# Recognition of a tick microplusin by a nanobody

The target, a putative microplusin from Rhipicephalinae ticks: MKVYILASWLLLLFVCQSSASDLDICRDTDAGIDVFFRCVRQVGKLKLKEALDTIKKENGCDSDPCLVHSLCANGDLVTELRKHMPEMEVNELIGLKQRCGINN

The starting binder, a nanobody (VHH): EVQLVESGGGLVQPGGSLRLSCAASGFPLEDGLVGWFRQAPGQEREFVALILPEGGITDYSDSARGRFTISRDNAKNTVYLQMNSLKPEDTGVYFCAAFSRFNSFGSEPKLYWGQGTQVTVSS

Computed backbone of the complex, before any changes:
Amino acid sequence: MKVYILASWLLLLFVCQSSASDLDICRDTDAGIDVFFRCVRQVGKLKLKEALDTIKKENGCDSDPCLVHSLCANGDLVTELRKHMPEMEVNELIGLKQRCGINN
Amino acid sequence: EVQLVESGGGLVQPGGSLRLSCAASGFPLEDGLVGWFRQAPGQEREFVALILPEGGITDYSDSARGRFTISRDNAKNTVYLQMNSLKPEDTGVYFCAAFSRFNSFGSEPKLYWGQGTQVTVSS
Repeated sequence: MKVYILASWLLLLFVCQSSASDLDICRDTDAGIDVFFRCVRQVGKLKLKEALDTIKKENGCDSDPCLVHSLCANGDLVTELRKHMPEMEVNELIGLKQRCGINN
Repeated sequence: EVQLVESGGGLVQPGGSLRLSCAASGFPLEDGLVGWFRQAPGQEREFVALILPEGGITDYSDSARGRFTISRDNAKNTVYLQMNSLKPEDTGVYFCAAFSRFNSFGSEPKLYWGQGTQVTVSS
């Protein structure tokens, strides 16, 4: 437990130094969020699309901007995604940032 | 500097057609994500259509699917929205939006917007 707490602090320090290294769309407009996730659904694997649809339903959202705002209200988007969908799908989503992302 | 200019809007009767154009300068549209959004009075902008850099990959809103076609002419650095079977609920200002990958051309990494073109569908 204490080792994981220290690792979390190191990750927080890393994020502060290179804040553009994660999926950081919480500050994007609704249009930017729509563009990103529609791209993801077109080029991403089926399991990723199914995971995104599931988490939207679980959060009571019928749009991608709704989901993003809901998750971002609770903290870091990637941290919140990992609570609700498998790590492989989260990592695929992060990897699609370059192809589909609108960098802030 | 990136600039997007929409044109082709106008007044049309229900069932009619219009072709919107989005001409870009300062950024080759073939390298970016390009989309169309629309905004009716008193409403937020809503997604209409998207075309990916891989030319043949497109997506549409449920209201646009089957009636609208997004396409790209790389030689003219222009994206089009062909709108057929227009309905009064299609009335609004149509905006094109483009994402420029900052590493490709030194452009600022953000979603760029045009000024919009008015589409009015009325009998």

## The site

The site combines a helical face, including target A31, V35, R38, C39, Q42, R99 and C100, with an acidic loop at target L23 to T29 and the tail at target G101 to N104. Target residues are labelled as such throughout. All others belong to the binder, which is numbered sequentially rather than by an antibody scheme.

Initially, L33 of CDR1, L50 and L52 of CDR2, and framework residues F37, F47 and W113 cover the helical face, while CDR3 meets the tail. Every structure and binding outcome here is computed, and none has been checked by experiment. Each variant derives from the current lead, the best design up to that point.

## The helical face and CDR3

L33→Y/D59→T/P109→H alters three regions. L33 rests against target V35, C39 and C100, D59 forms a salt bridge with target R38 and touches target Q42, and P109 meets target N103. Much weaker binding is computed, and the starting design remains the lead. The variant cannot be placed reliably on the target. Crowding by tyrosine and loss of the charge pair are plausible causes, but their effects cannot be separated.

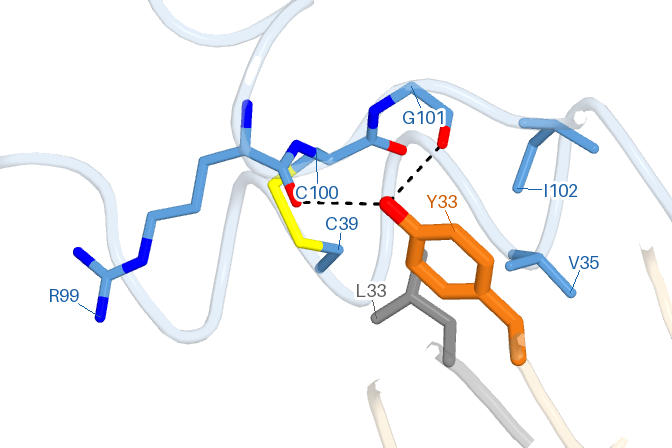
L33→Y is shown near target V35, C39 and C100, with the old side chain gray, the new one orange and target residues blue. Each close-up shows one of several predicted models, with close polar atoms joined by dashes; a bond that most other predictions lack is treated as absent in the text.

In G32→S/F99→N/S100→G, only F99 starts with steady contacts, lying against target G101 and I102. Scoring suggests better binding, and the variant becomes the current lead. N99 stays against target G101, while S32 and G100 have no stable partner. A small polar side chain may suit the backbone of the tail, or glycine may relax the loop, but the contacts do not explain the gain.

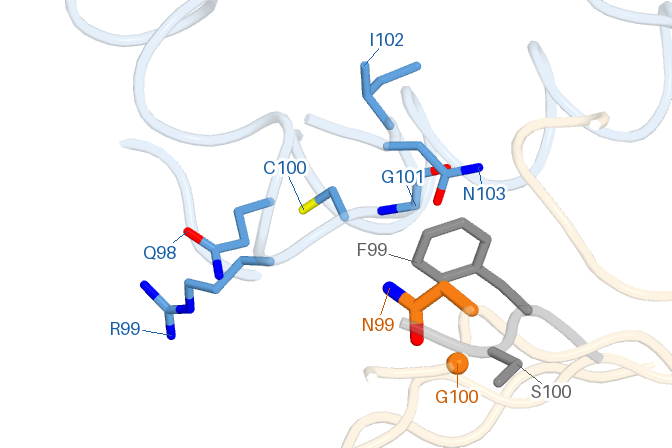
F99→N and S100→G are shown beside target Q98 to N103.

E30→S/K110→R replaces a CDR1 glutamate with no steady contact and a CDR3 lysine that grazes target I102. One would expect this variant to bind more tightly than the current lead, and both replacements are carried forward. R110 lies against target D28 and forms a salt bridge with it. E108 also pairs with target R27, and framework E44 no longer sits near the like charge of target D30. Better charge matching is the likely benefit, although a contribution from S30 cannot be excluded.

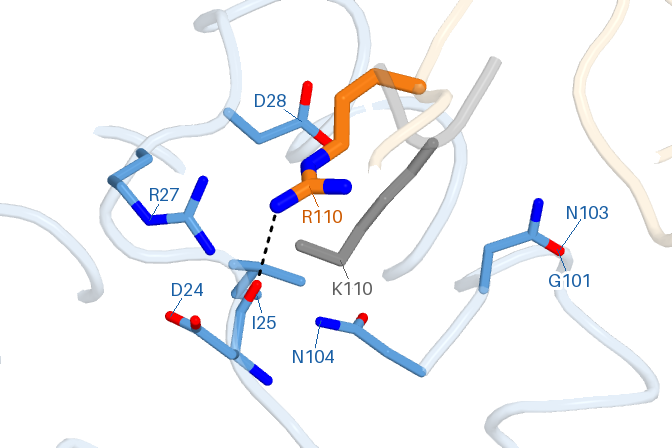
K110→R is shown with target D24, R27, D28 and nearby tail residues.

## CDR2 and the contacts along the tail

L52→W/P109→S changes the leucine against target C39 and the proline against target N103. The computed result is far weaker binding, so the lead stands. W52 reaches target C39 and Q42, but S109 only brushes target N104. The binder shifts, separating L50 from target R38 and loosening D59 from target Q42 and N99 from target G101. R65 also approaches the like charge of target R38. The bulky indole may displace the binder, and serine may leave CDR3 less ordered.

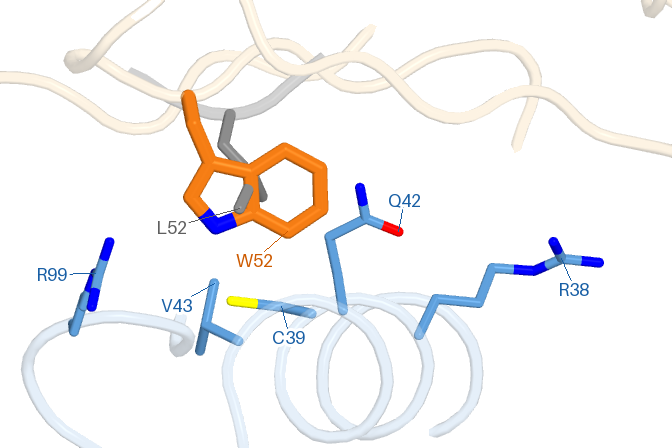
L52→W is shown with target R38, C39, Q42, V43 and R99.

L29→S/E54→I/E108→P removes the glutamate paired with target R27. Neither L29 nor E54 has a steady contact in the current lead, although E54 pairs with target R99 in the starting design. Scoring suggests poorer binding, and the variant is set aside. None of the new residues engages the target consistently, so the cost may come from giving up a salt bridge with nothing in return.

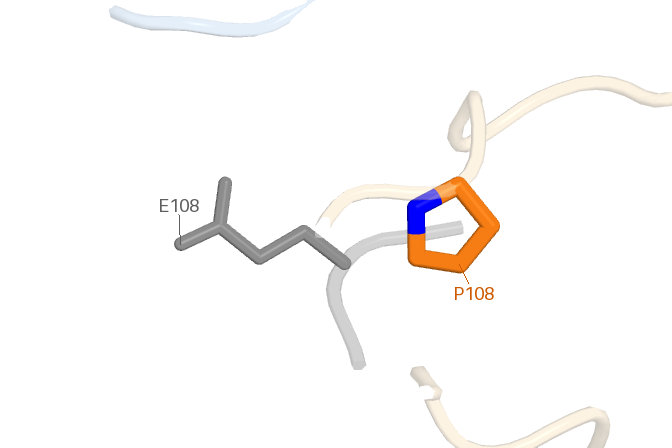
E108→P is shown with the old binder overlaid on the new pose and no target residue close enough to draw.

L52→P/F102→W/P109→E affects the contact of L52 with target C39, along with P109 and the more distant F102 at target N103. One would expect far weaker binding than for the current lead, which is retained. No dependable binding geometry emerges. Proline could distort CDR2, while removing a proline could loosen CDR3, but both explanations are conjecture.

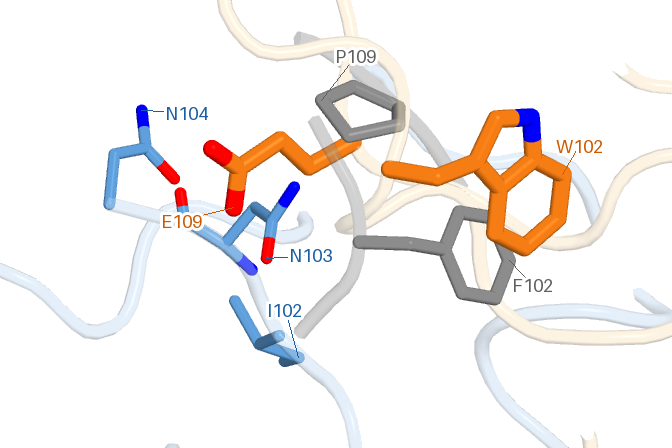
P109→E and F102→W are overlaid on the earlier design's pose beside target I102, N103 and N104.

L50→K/L52→E puts charges in place of the leucines covering target V35 and R38 (L50) and target C39 (L52). Binding is computed to be much weaker, and neither replacement is kept. The model finds no convincing placement. Burying charged groups against this largely nonpolar patch probably costs too much in lost hydration, and K50 would also face the positive target R38.

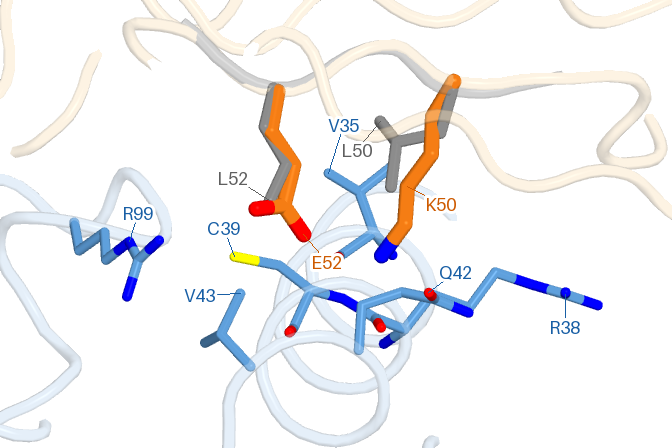
L50→K and L52→E are overlaid on the earlier design's pose near target V35, R38 and C39.

## CDR3 and the acidic loop

L33→P/E108→G changes a leucine now touching target C39 and C100, and the glutamate paired with target R27. Scoring suggests poorer binding, leaving the lead unchanged. In a shifted pose, P33 meets target C100 and G101, while G108 only skims target D24, I25 and D28. Lost contact with target C39, the missing salt bridge and a more flexible CDR3 could each contribute.

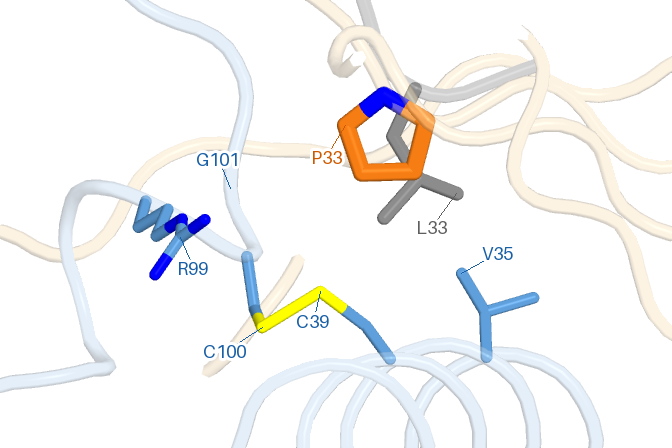
L33→P is shown with target V35, C39, R99, C100 and G101.

G55→D/E108→P replaces a CDR2 glycine that has no steady contact and, again, the partner of target R27. One would expect tighter binding, and this variant becomes the current lead. D55 forms a salt bridge with target R99, and P108 settles against target D24, R27 and D28. R110 gains a hydrogen bond to the backbone of target L23, and its own backbone bonds to target D28. The same proline finds no partner alongside L29→S/E54→I, so its value appears to depend on context. D55 may help seat the binder where the ring can reach the loop.

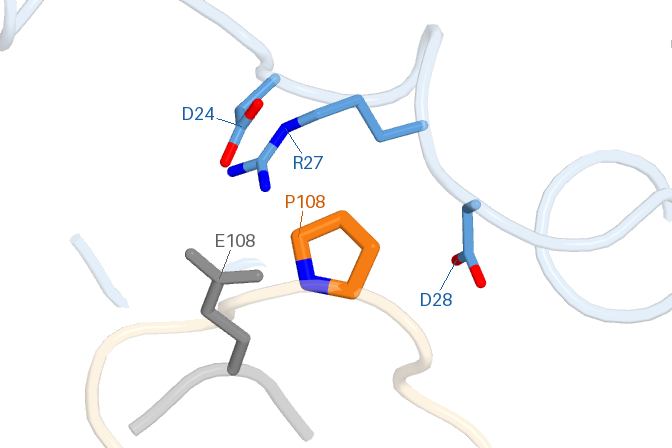
E108→P is shown beside target D24, R27 and D28, with the old binder overlaid on the new pose.

E54→I/R110→F exchanges an unengaged glutamate and the arginine that bonds to the backbone of target L23 and D24, pairs with target D28 and touches target I102. Far weaker binding is computed, and the lead holds. Neither new residue makes a steady contact. The binder shifts, with L33 and L111 gaining contacts on the tail, while P108 leaves target R27 and D28 and L111 leaves target A31. A phenyl ring offers neither charge nor hydrogen bond donors, which probably releases the acidic loop.

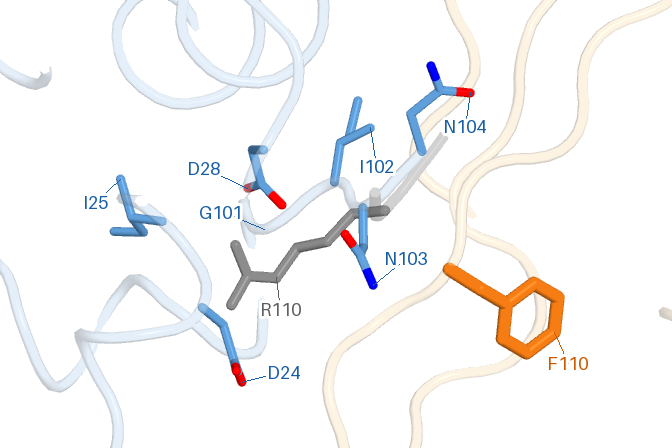
R110→F is shown with target D24, I25, D28 and G101 to N104.

I57→T/P108→N alters the isoleucine against target Q42 and the proline against target D24, R27 and D28. Scoring suggests much poorer binding, and the variant is dropped. T57 still touches target Q42, but N108 is disengaged and the pose moves. R110 loses its bond to target L23 and its backbone bond to target D28, suggesting that the rigid proline helps position it.

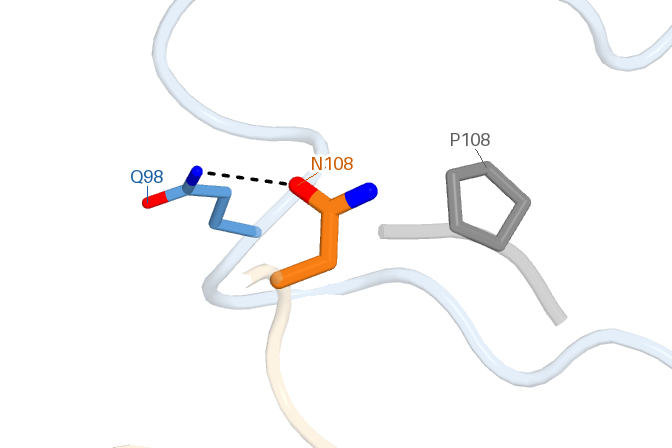
P108→N is shown with target Q98, the old binder being overlaid on the new pose.

## The surface around target C39 and Q42

In L33→I/L52→H/S104→D, L33 starts against target V35, C39 and C100, L52 against target C39, and S104 without a steady partner. One would expect this variant to bind far more weakly than the current lead, which stays. I33 and H52 keep the same neighbours, and D104 remains unengaged. The backbone of T58 gains a hydrogen bond to target Q42, but L50 loses target V35, P108 loses target D24, and R110 loses its bond to target L23. Changes in shape or polarity may thus disturb the wider fit even when local contacts survive.

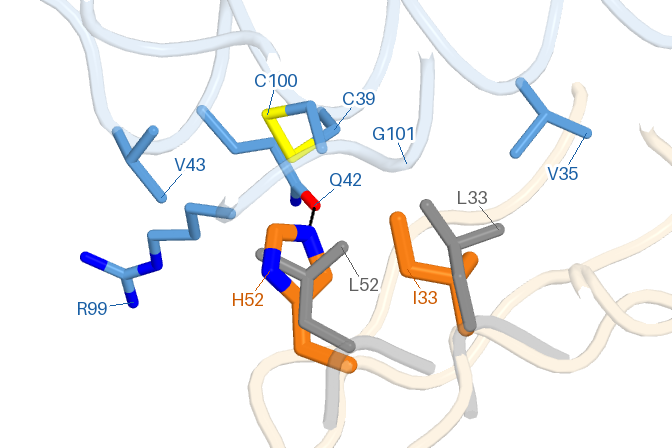
L33→I and L52→H are shown near target V35, C39, Q42 and C100.

I57→R/F105→I replaces the isoleucine at target Q42 and a phenylalanine in marginal contact with target N103. Computed binding is much weaker, and the lead is unchanged. R57 bonds to the backbone of target Q42 and touches target V43, but lies near the positive target R99, while I105 has no stable contact. T58 gains a backbone bond to target Q42 as D59 loses that partner, and P108 loses target D24. Repulsion and these losses plausibly outweigh the new bonds.

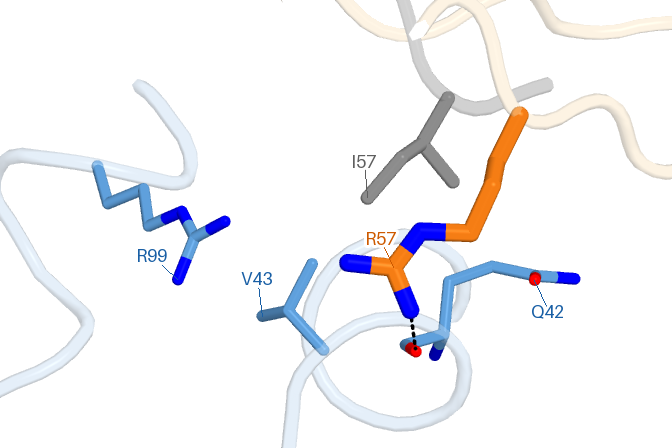
I57→R is shown with target Q42, V43 and R99.

## Binder position 110 and its surroundings

S104→V/F105→P/R110→F changes the unengaged serine, the phenylalanine grazing target N103, and the arginine held by target L23, D24 and D28. Scoring suggests far poorer binding, so nothing is carried forward. None of the new residues makes a lasting contact, and P108 loses target D24. Both variants containing F110 fare badly with different companions, which points to the missing arginine.

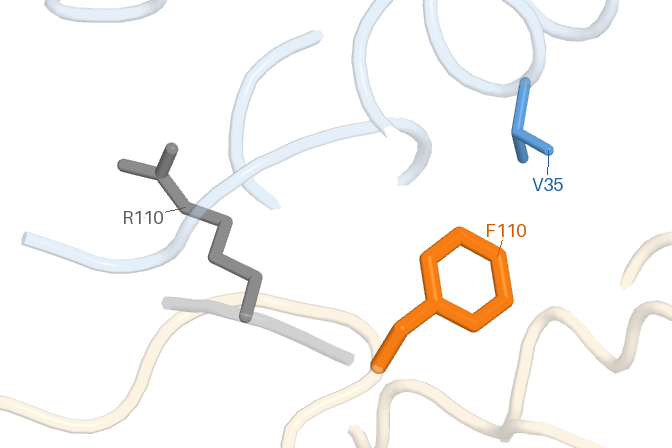
R110→F is shown with target V35, the old binder being overlaid on the new pose.

E54→I/R110→K replaces the unpaired glutamate and exchanges the arginine at target L23, D24 and D28 for another cation. One would expect much weaker binding, and the current lead remains. I54 has no steady partner, and K110 merely brushes target N103. P108 loses target D24 and R27, and L50 loses target V35. Charge alone seems insufficient, perhaps because arginine's flat guanidinium group can span acceptors that lysine cannot. I54 may share the blame, since every variant carrying it is predicted to bind worse.

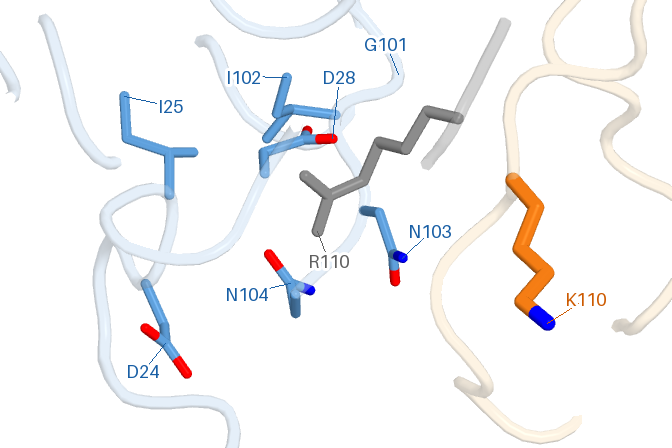
R110→K is shown with target D24, I25, D28 and G101 to N104.

S104→V/R110→Y again changes the unengaged serine and the arginine bonded to the acidic loop. The calculation gives far weaker binding, and the variant is discarded. With no trustworthy pose, the reason is uncertain, but a neutral phenol is unlikely to reproduce arginine's salt bridge and hydrogen bonds.

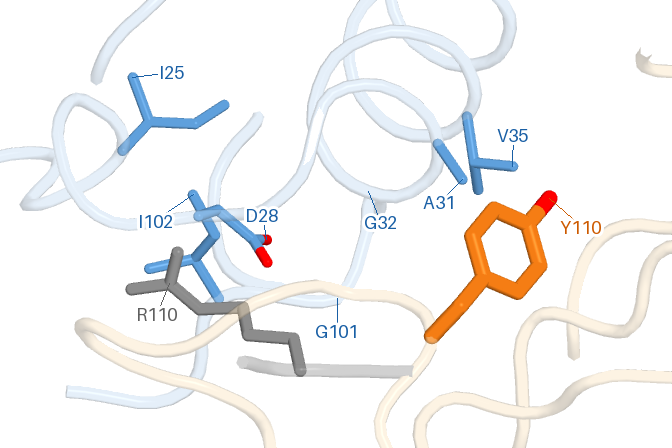
R110→Y is overlaid on the earlier design's pose near target I25, D28, A31 and I102.

D59→Y/P108→D/R110→W replaces the aspartate bonded to target R38 and Q42, together with the proline and arginine that meet the loop around target D28. Scoring suggests much poorer binding, and the lead is kept. The bound arrangement is unresolved. Losing the salt bridges and bringing a carboxylate toward an acidic loop are both likely penalties.

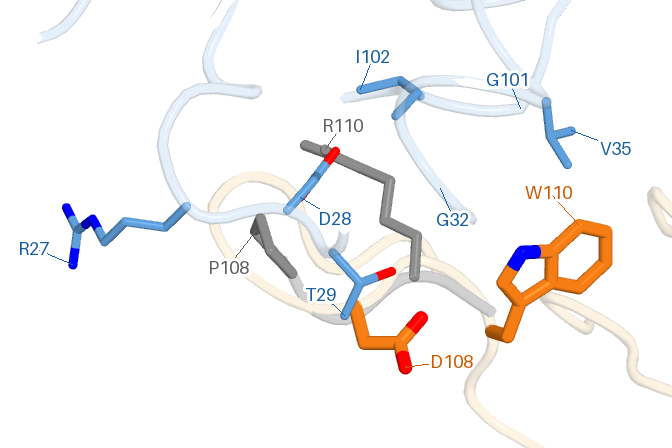
R110→W and P108→D are shown near target R27, D28, T29 and I102.

## The interface as a whole

The best design is the lead established by G55→D/E108→P. It carries E30→S/G32→S/G55→D/F99→N/S100→G/E108→P/K110→R, has a confidently modelled interface, and is predicted to bind far better than the starting nanobody.

Its sequence: EVQLVESGGGLVQPGGSLRLSCAASGFPLSDSLVGWFRQAPGQEREFVALILPEDGITDYSDSARGRFTISRDNAKNTVYLQMNSLKPEDTGVYFCAANGRFNSFGSPPRLYWGQGTQVTVSS

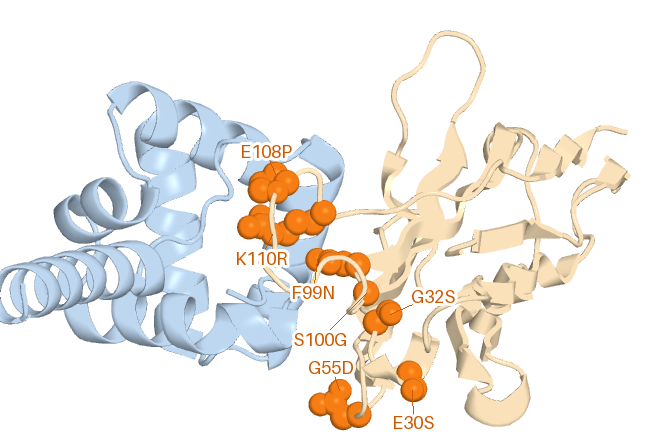
The final complex is shown with the target pale blue, the binder pale orange and side chains that differ from the start as orange spheres.

The predictions favor a nonpolar centre with matched charges around it. Leucines at 33, 50 and 52 cover the patch formed by target V35, C39 and C100, supported along the helix by F37, F47, I57, L111 and W113. At the rim, aspartates at 55 and 59 pair with target R99 and R38 respectively, and N99 bonds to the backbone of target G101. At the acidic loop, the most consistent preference is for arginine at 110, apparently aided by proline at 108 in the lead that also carries D55.

The predictions disfavor variants that put charges, prolines or aromatic rings in place of the central leucines, a cation at 57 near target R99, or lysine or an aromatic residue at 110. Every variant that gives up P109 also fares poorly. Because all replacements come in combinations, these preferences are inferred from patterns across variants, and none is established for a single residue.